The target is the response regulatory domain of two-component response regulator-like APRR5 from Arabidopsis thaliana.

Target sequence: RVLLVEADDSTRQIIAALLRKCSYRVAAVPDGLKAWEMLKGKPESVDLILTEVDLPSISGYALLTLIMEHDICKNIPVIMMSTQDSVNTVYKCMLKGAADYLVKPLRRNELRNLWQHVW

Starting nanobody, numbered sequentially along its chain: QVQLVESGGGLVQPGGSLRLSCAASGFTSRISSFNLMGWFRQAPGQGLEAVAAIRVPSGRTYYADSVKGRFTISRDNSKNTLYLQMNSLRAEDTAVYYCAAIRYNDIIIGDPTSYWGQGTLVTVSS

This is the structural model for those sequences.
């Protein structure tokens, strides 16, 4: 099961549909606080997290930090996505334990191969 | 155990080119095992600035705005070496350049270890 965290309704729907076409089970939420609340409630129900860096309430970077400091959730791979390809942001995310950093627009091939990038 | 050693720095005129190399050595030092590799630089009296990075599994590259179009990061897994091709060099590129890498611990998922080289000086002056 993939937890998708994306604030833009259209983008969230498009990415969720593409993920489902790749045979992923998808839970989609619009902000980082709702994502964190879901993760705290049932961390075992999520196998991979795909999150936007720029989120309302708590940022994707803040969400990554919370996940990586949690004893159970830190084992869930987190892939960051953003429209920006800033080298500083990529390095900062990777140092905090992100499994990958993808630049929007995401391609179907990138979504199909999410687990390859975890590794 | 992992050691990163930079080479290729030196004095070059504005508009010139240099290629930096970062050779990885030591036990378990295959660059194919890193998650991210990159280059940082530090000019005298300045903080570290990230210059370029390569996402090792995918080959995807990232650059600072100040170097886009002039610098190219690449790697050669068979030579266990990371490269930075620097073209159209300017005085503001003068700095000590450091190779850096991140690898996750296979035992503790999401616990990255960072590795740094000793640096190589690049001086751009007429």
């Amino acid at each position: 099961r993939v937890l998708l965290v994306e604030a833009d309704d259209s983008t969230r729907q498009i990415i969720a549909a593409l993920l489902r076409k790749c045979s992923y089970r998808v839970a989609a939420v619009p902000d980082g606080l709702k994502a964190w609340e879901m993760l705290k409630g049932k961390p075992e129900s999520v196998d991979l997290i795909l999150t936007e860096v720029d989120l309302p309430s708590i940022s994707g970077y803040a969400l990554l930090t919370l996940i990586m400091e949690h004893d159970i959730c830190k084992n869930i791979p987190v892939i960051m996505m953003s429209t920006q390809d800033s080298v500083n942001t990529v390095y900062k995310c990777m140092l905090k334990g992100a499994a990958d950093y993808l630049v929007k627009p995401l391609r179907r091939n990138e979504l199909r191969n999410l687990w390859q990038h975890v590794w | 155990q992992v050691q990163l050693v930079e080479s290729g720095g030196g004095l070059v005129q504005p508009g010139g080119s240099l290629r930096l190399s970062c050779a990885a050595s030591g036990f378990t030092s295959r660059i194919s095992s890193f998650n991210l590799m990159g280059w940082f630089r530090q000019a005298p009296g300045q903080g570290l600035e990230a210059v370029a990075a390569i996402r090792v599994p995918s080959g995807r590259t990232y650059y600072a705005d100040s170097v886009k179009g002039r610098f190219t990061i690449s790697r050669d897994n068979s030579k266990n070496t990371l490269y930075l091709q620097m073209n159209s060099l300017r005085a503001e590129d003068t700095a000590v350049y450091y190779c850096a890498a991140i690898r996750y611990n296979d035992i503790i998922i999401g616990d990255p270890t960072s590795y740094w080289g000793q640096g190589t000086l690049v001086t751009v002056s007429s």

Every structure and outcome here is a computed prediction; no binding was measured.

What is your call on P57→M in the binder's CDR2: keep, cut, or indifferent? Indifferent; predicted binding is flat. Proline has no steady partner here, and methionine only grazes target H117. Elsewhere, binder Y62 gains packing on target V103, while binder R55 stops packing on target D100 and binder R60 loses its hydrogen bond to the target's Y101 backbone. The starting design remains the incumbent, meaning the best design so far.

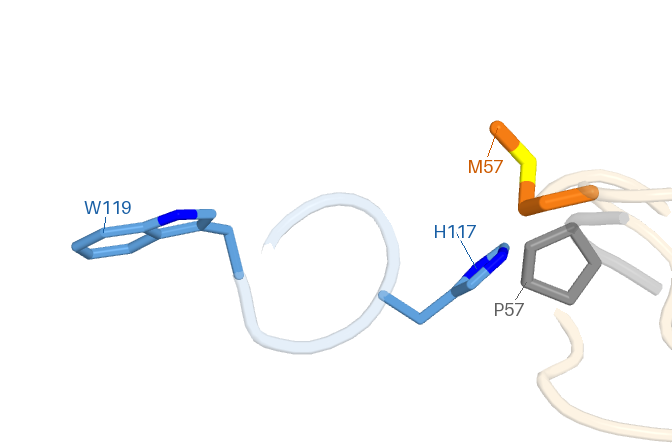
P57→M beside target H117 and W119, with the old side chain gray, the new one orange and target residues blue. These views use one predicted model apiece and draw its polar contacts as dashes; some don't hold up in repeat predictions, and the text doesn't count them.

Would L36→I in CDR1, with Y104→F and P112→A in CDR3, be a step backward for this binder? No, the prediction is more like standing still. Isoleucine keeps target Y91 and M94 but loses V90. Phenylalanine, lacking tyrosine's hydroxyl, gives up hydrogen bonds to the target backbone at M94, G97 and A98 and rests against M94. Alanine scarcely reaches target L95, where proline sat. A new hydrogen bond from the binder's A101 backbone to target Y91 may offset these losses. None of the mutations is kept.

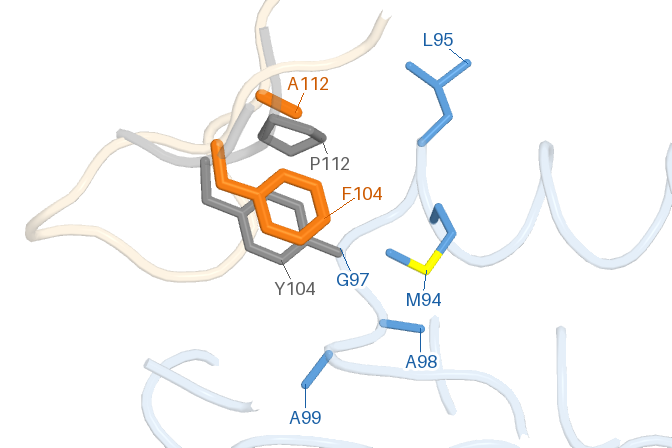
Y104→F and P112→A with target M94, L95, G97, A98 and A99.

With G110→N in CDR3, is binding tightened or loosened? Seemingly neither, as modelled. Glycine only brushes target M68, K96 and G97, whereas asparagine lies against M68 and hydrogen-bonds to the K74 backbone. Binder A100 also meets target Y91. These added contacts bring no clear benefit, and the incumbent stays.

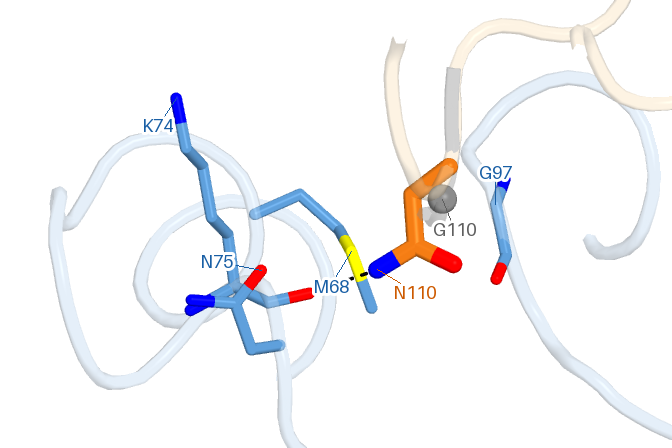
G110→N near target M68, K74, N75 and G97.

How does the CDR3 variant P112→V fare against the incumbent? It is predicted to fare about equally. Valine, another small nonpolar residue, leans on target L95 as proline does, which may explain the tie. Binder R60 loses its hydrogen bond to the target's Y101 backbone, and the mutation is set aside.

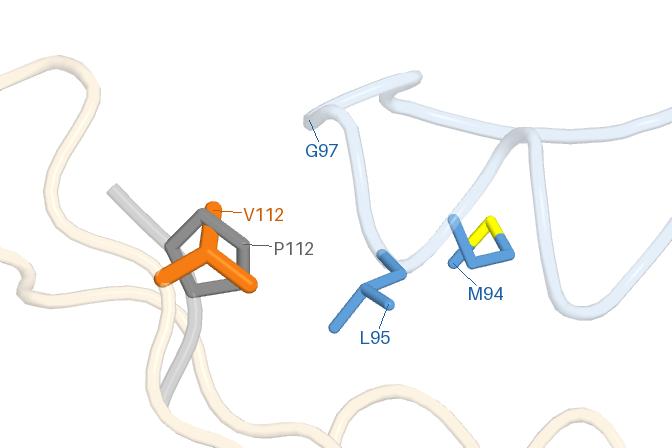
P112→V beside target M94, L95 and G97.

Would a variant with N35→E in CDR1, R55→V in CDR2 and Y104→L in CDR3 bind less well than the incumbent? Yes, less well, by prediction. In the incumbent, N35 skims target M94, R55 forms a salt bridge with target D100, and both R55 and Y104 hydrogen-bond to the target backbone. Valine and leucine side chains cannot make such bonds, but the variant cannot be placed reliably and no single mutation can be blamed. All are dropped.

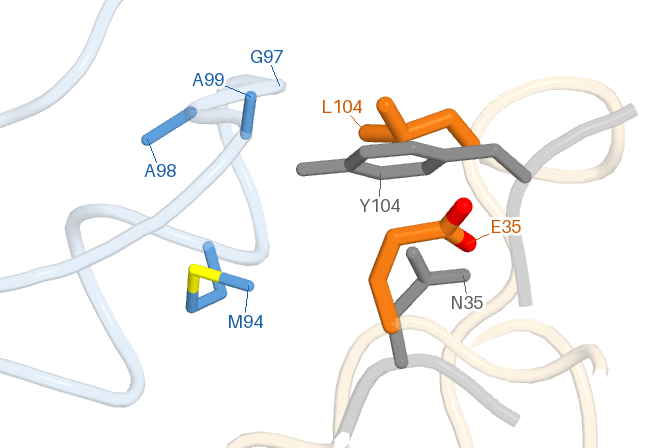
Y104→L and N35→E with target M94, G97, A98 and A99.

Keep, cut, or indifferent: what do you make of Y62→M in CDR2? Cut; predicted binding worsens. The tyrosine lies across target D85, V87 and V90 and hydrogen-bonds to the Y101 backbone. With methionine, no dependable arrangement of the complex emerges. A plausible inference is that a flexible chain cannot replace a broad, flat ring on this patch.

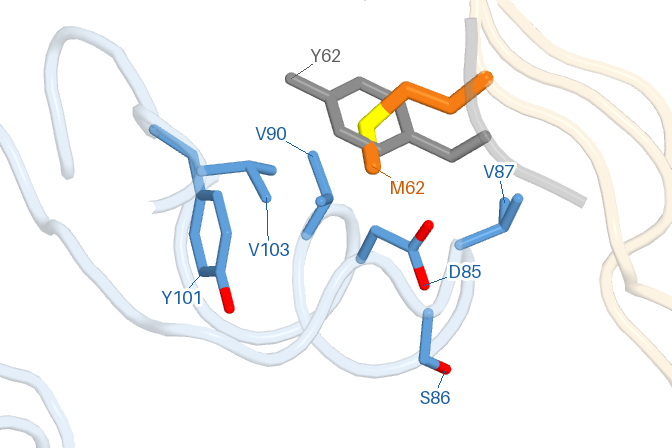
Y62→M among target D85, V87, V90, Y101 and V103.

Would Y104→R in CDR3 be a step backward? No, it is a predicted step forward. Arginine keeps the hydrogen bonds to the target backbone at G97 and A98, though it loses the bond to M94 and tyrosine's packing. Binder Y62 also comes off target V87. Arginine's long, hydrogen-donating side chain suits exposed backbone carbonyls, but the contacts alone do not explain the gain. This variant becomes the incumbent.

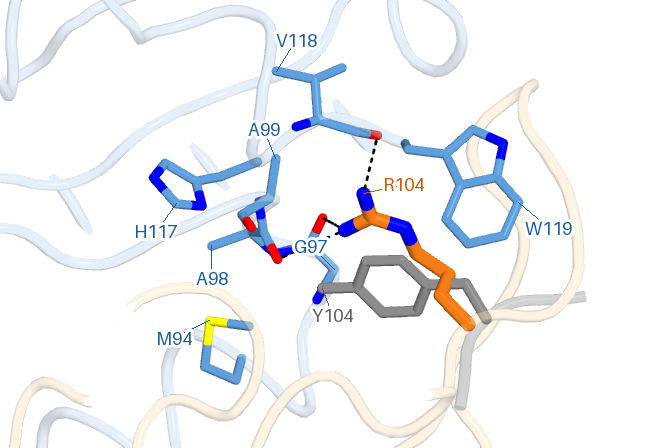
Y104→R with target M94, G97, A98, A99 and H117.

With G38→Y in CDR1, S58→D in CDR2 and R104→K in CDR3, is binding tightened or loosened? Greatly loosened, by the look of the prediction. Beforehand, G38 has no steady partner, S58 grazes target H117, and R104 bonds to the target backbone at G97 and A98. The variant's placement is too uncertain to read. Bulk at 38, negative charge at 58 or lysine's smaller bonding group could each matter, and all are discarded.

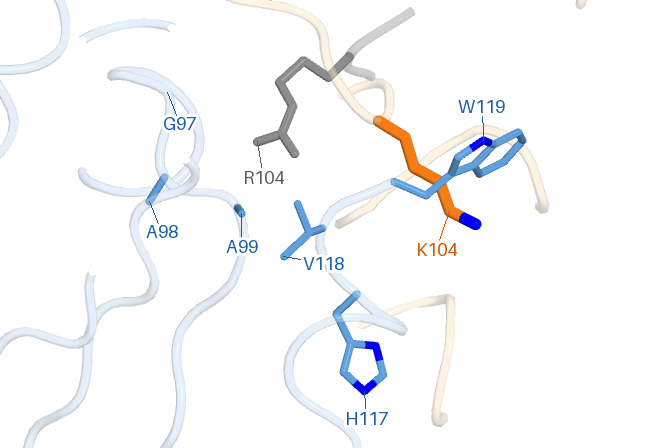
R104→K, laid onto the earlier design's pose, near target G97, A98, A99 and H117.

How does Y62→F in CDR2, with R104→V and S114→V in CDR3, compare with the incumbent? About equal in computed binding. Phenylalanine loses the hydrogen bond to the target's Y101 backbone but spreads over D85, V87, V90, Y101 and V103. Binder V104 gives up arginine's backbone bonds, and V114, like serine, hardly reaches target L95. Binder R55 loses its bonds to the target backbone too, while binder A50 and A52 engage target Y91. Gains may balance losses, and the incumbent stands.

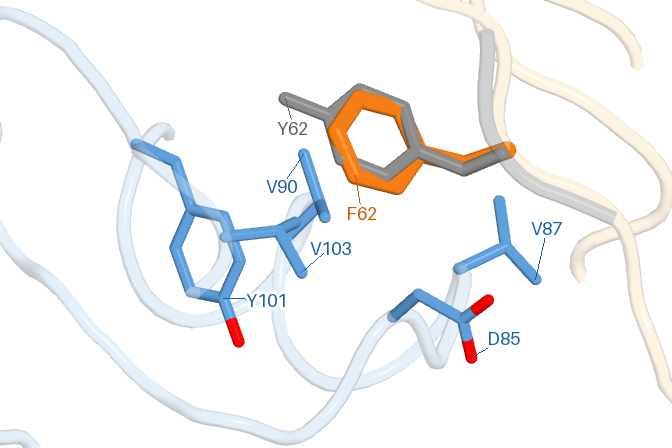
Y62→F among target D85, V87, V90, Y101 and V103.

Would the CDR1 variant G38→M bind less well than the incumbent? No, it is expected to bind about as well. Methionine reaches target Y91, which glycine does not, but binder L36 loses that same ring, so one contact may simply replace another. At target H117, binder P57 gains packing as binder R55 loses a hydrogen bond. Glycine stays.

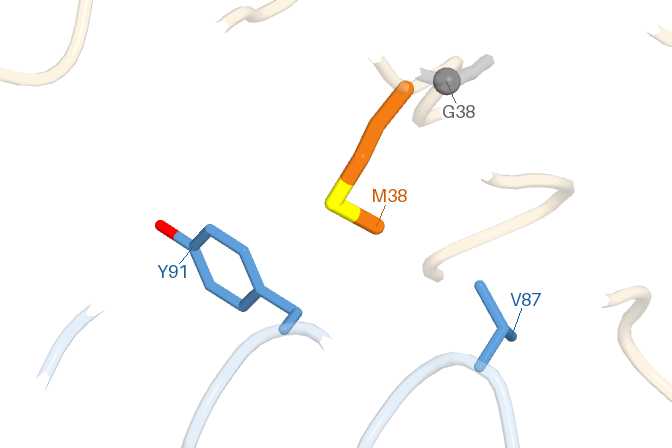
G38→M beside target V87 and Y91.

What is your call on N35→M and G38→Y in CDR1 with R55→K in CDR2: keep, cut, or indifferent? Cut; predicted binding worsens sharply. Lysine retains the charge that R55 offers target D100, but may not reproduce its bonds to the target backbone at A99 and H117. Binder N35 and G38 make little or no contact beforehand, and the variant has no trustworthy bound position. Both trials containing G38→Y fall far behind, which suggests crowding without isolating it.

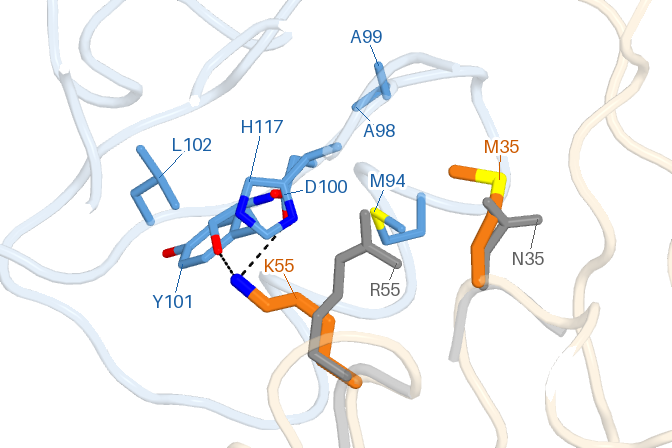
R55→K and N35→M with target M94, A99, D100 and H117.

Would P112→V be a step backward now that CDR3 carries R104? No, in the prediction it is again like standing still. Proline rests on target L95 and G97; valine holds only L95, while binder Y62 regains target V87. Either residue seems adequate beside the leucine, and the incumbent is unchanged.

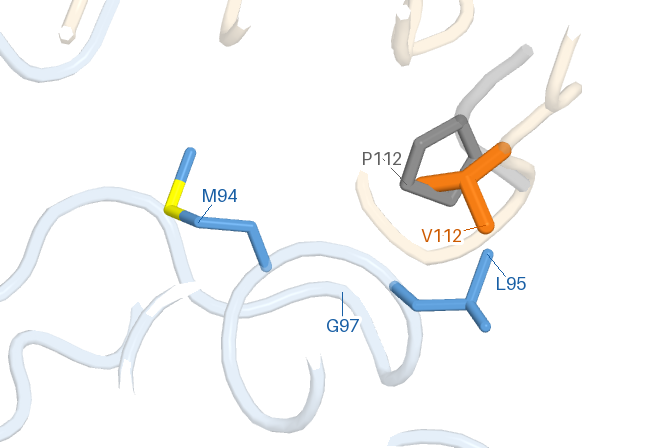
P112→V near target M94, L95 and G97.

Does L36→F in CDR1 tighten binding or loosen it? It loosens it, as modelled. Leucine fits against target V90, Y91 and M94. Phenylalanine keeps V90 and M94 but loses Y91, and a new contact between binder I109 and target N75 does not make up the difference. The rigid ring probably fits this hydrophobic spot less well than a smaller, branched side chain. Leucine is retained.

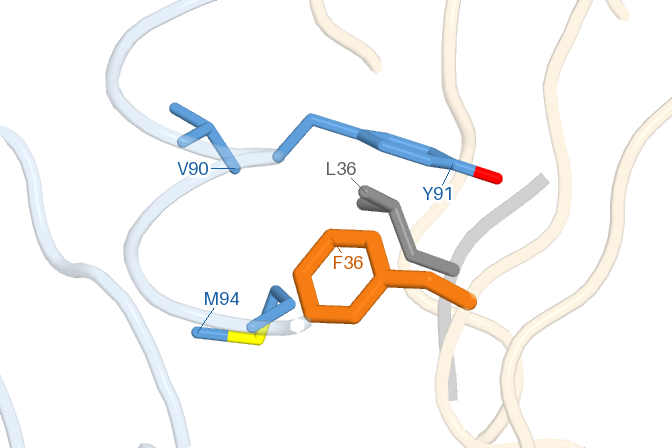
L36→F against target V90, Y91 and M94.

How does the CDR2 variant R55→T fare beside the incumbent? It is predicted to fare better. Arginine's salt bridge to target D100, its packing and its bonds to the target backbone give way to light touches on target V90, D100 and Y101. However, binder N35 now hydrogen-bonds to the target's A99 backbone, and binder P57 settles onto target D100 and H117. A short polar residue may let its neighbours approach more closely. R55→T joins Y104→R in the incumbent.

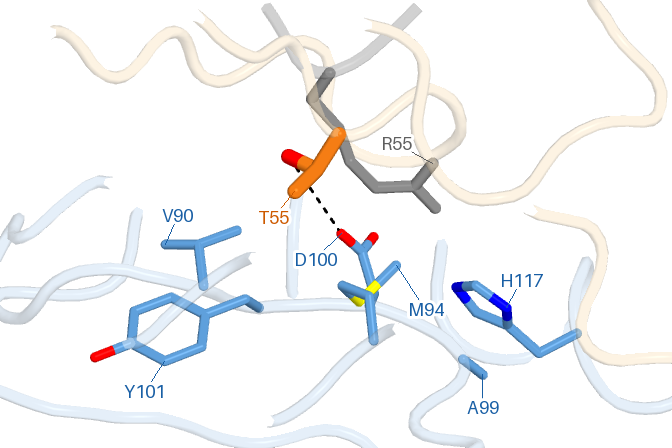
R55→T with target V90, M94, A99, D100, Y101 and H117.

Would P57→G and Y62→K in CDR2, with R104→T in CDR3, leave the nanobody binding less well? Yes, far less well, by prediction. In the incumbent, P57 rests on target D100 and H117, Y62 covers the patch around target V90 and V103, and R104 bonds to the target backbone at K74, I76 and G97. The variant finds no convincing position. A looser loop, a charge on a largely nonpolar patch and a shorter reach could all contribute. None is carried forward.

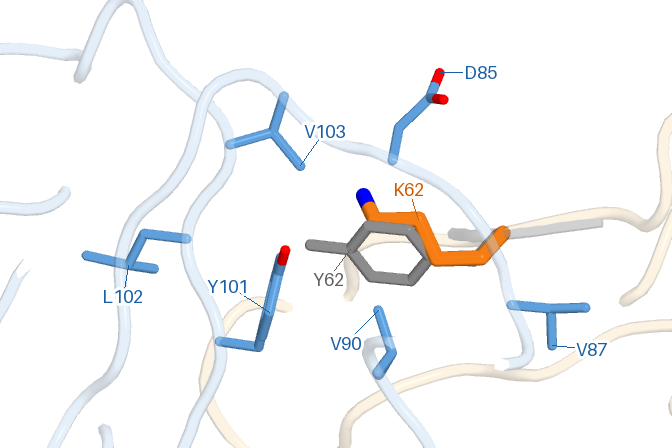
Y62→K among target D85, V87, V90, Y101 and V103.

Is M37→L in CDR1 one to keep, to cut, or to shrug at? Keep; predicted binding improves. Both side chains merely skim target Y91, so direct contact does not explain the result. Elsewhere, the binder's P57 backbone gains a hydrogen bond to target Q116, and binder R104 meets target P77, perhaps because leucine subtly repositions the loops. The incumbent takes on M37→L.

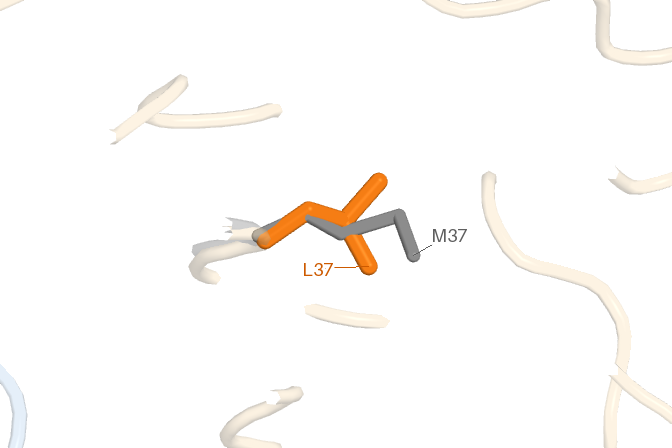
M37→L, with no target residue close enough to be drawn.

Would A53→F in CDR2, with I107→P and P112→V in CDR3, set the binder back? No, the prediction is a step forward. Phenylalanine keeps alanine's contact with target Y91 and extends to V87, which binder Y62 releases. Binder position 107 has no steady partner before or after. Valine trades proline's packing on target K96 and G97 for glancing contacts from M94 to G97. Fuller hydrophobic coverage may help, but this trial cannot apportion credit. All three mutations enter the incumbent.

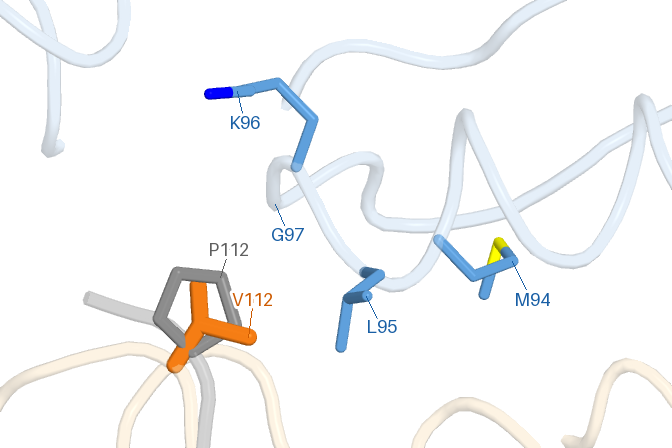
P112→V beside target M94, L95, K96 and G97.

With S58→Q in CDR2 and I102→V and R104→S in CDR3, is binding tightened or loosened? Much loosened, going by the prediction. Glutamine abandons serine's hydrogen bonds with target D100 for contact with E110. Valine keeps target M94 but loses Y91 and L95. Binder S104 bonds to the target's A98 backbone in place of arginine's network with K74, N75, I76 and G97. Binder T55 and P57 also lose target D100. Any of these losses could matter, and the incumbent stays.

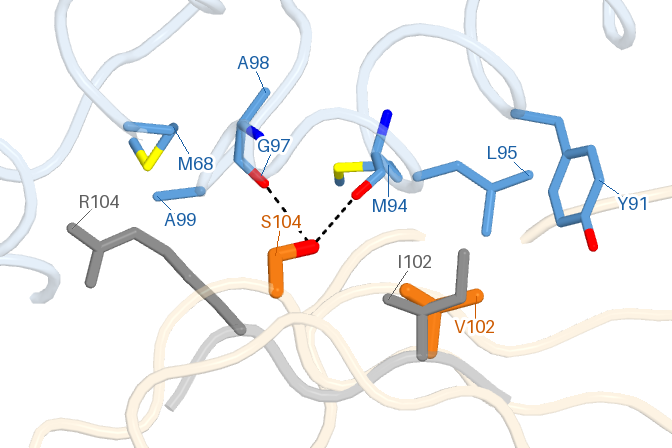
R104→S and I102→V with target Y91, M94, L95, G97 and A98.

The best design overall carries M37→L, A53→F, R55→T, Y104→R, I107→P and P112→V. It is predicted to bind far better than the start, and its interface is modelled with confidence.

Its sequence: QVQLVESGGGLVQPGGSLRLSCAASGFTSRISSFNLLGWFRQAPGQGLEAVAFITVPSGRTYYADSVKGRFTISRDNSKNTLYLQMNSLRAEDTAVYYCAAIRRNDPIIGDVTSYWGQGTLVTVSS

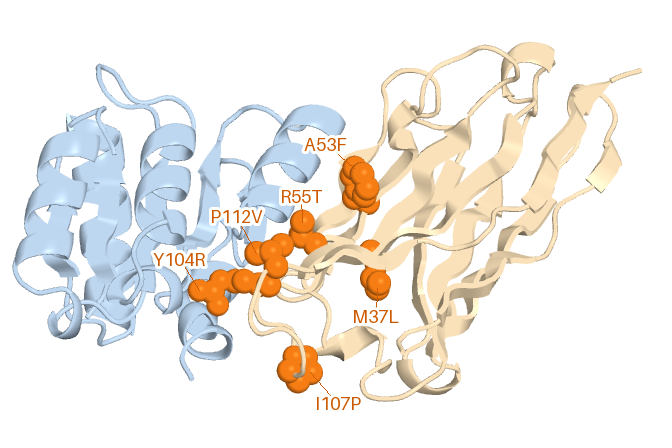
The final complex, with the target pale blue, the binder pale orange and side chains that differ from the start as orange spheres.

The predictions favor a binder that covers the target's helical patch of V87, Y91, M94 and L95 with nonpolar side chains, here L36, F53, I102 and framework residues F40 and A50. They also favor an aromatic ring at binder position 62, over target V90, Y101 and V103, and leucine at binder position 37, apparently as indirect support.

Around target D100, compact residues are preferred: binder T55 and S58 supply hydrogen bonds, and P57 adds packing. Binder N35 and R104 bond to exposed target backbone. Arginine outperforms tyrosine at 104, although valine is tolerated there in one combination. Binder R60 and K68 form salt bridges with target E110 and D85 respectively, though no trial tests them.

The predictions argue against phenylalanine at binder position 36 and methionine at 62. Less certainly, because the evidence comes from combined mutations, they also argue against tyrosine at 38, lysine at 62, and shortening 102 and 104 together.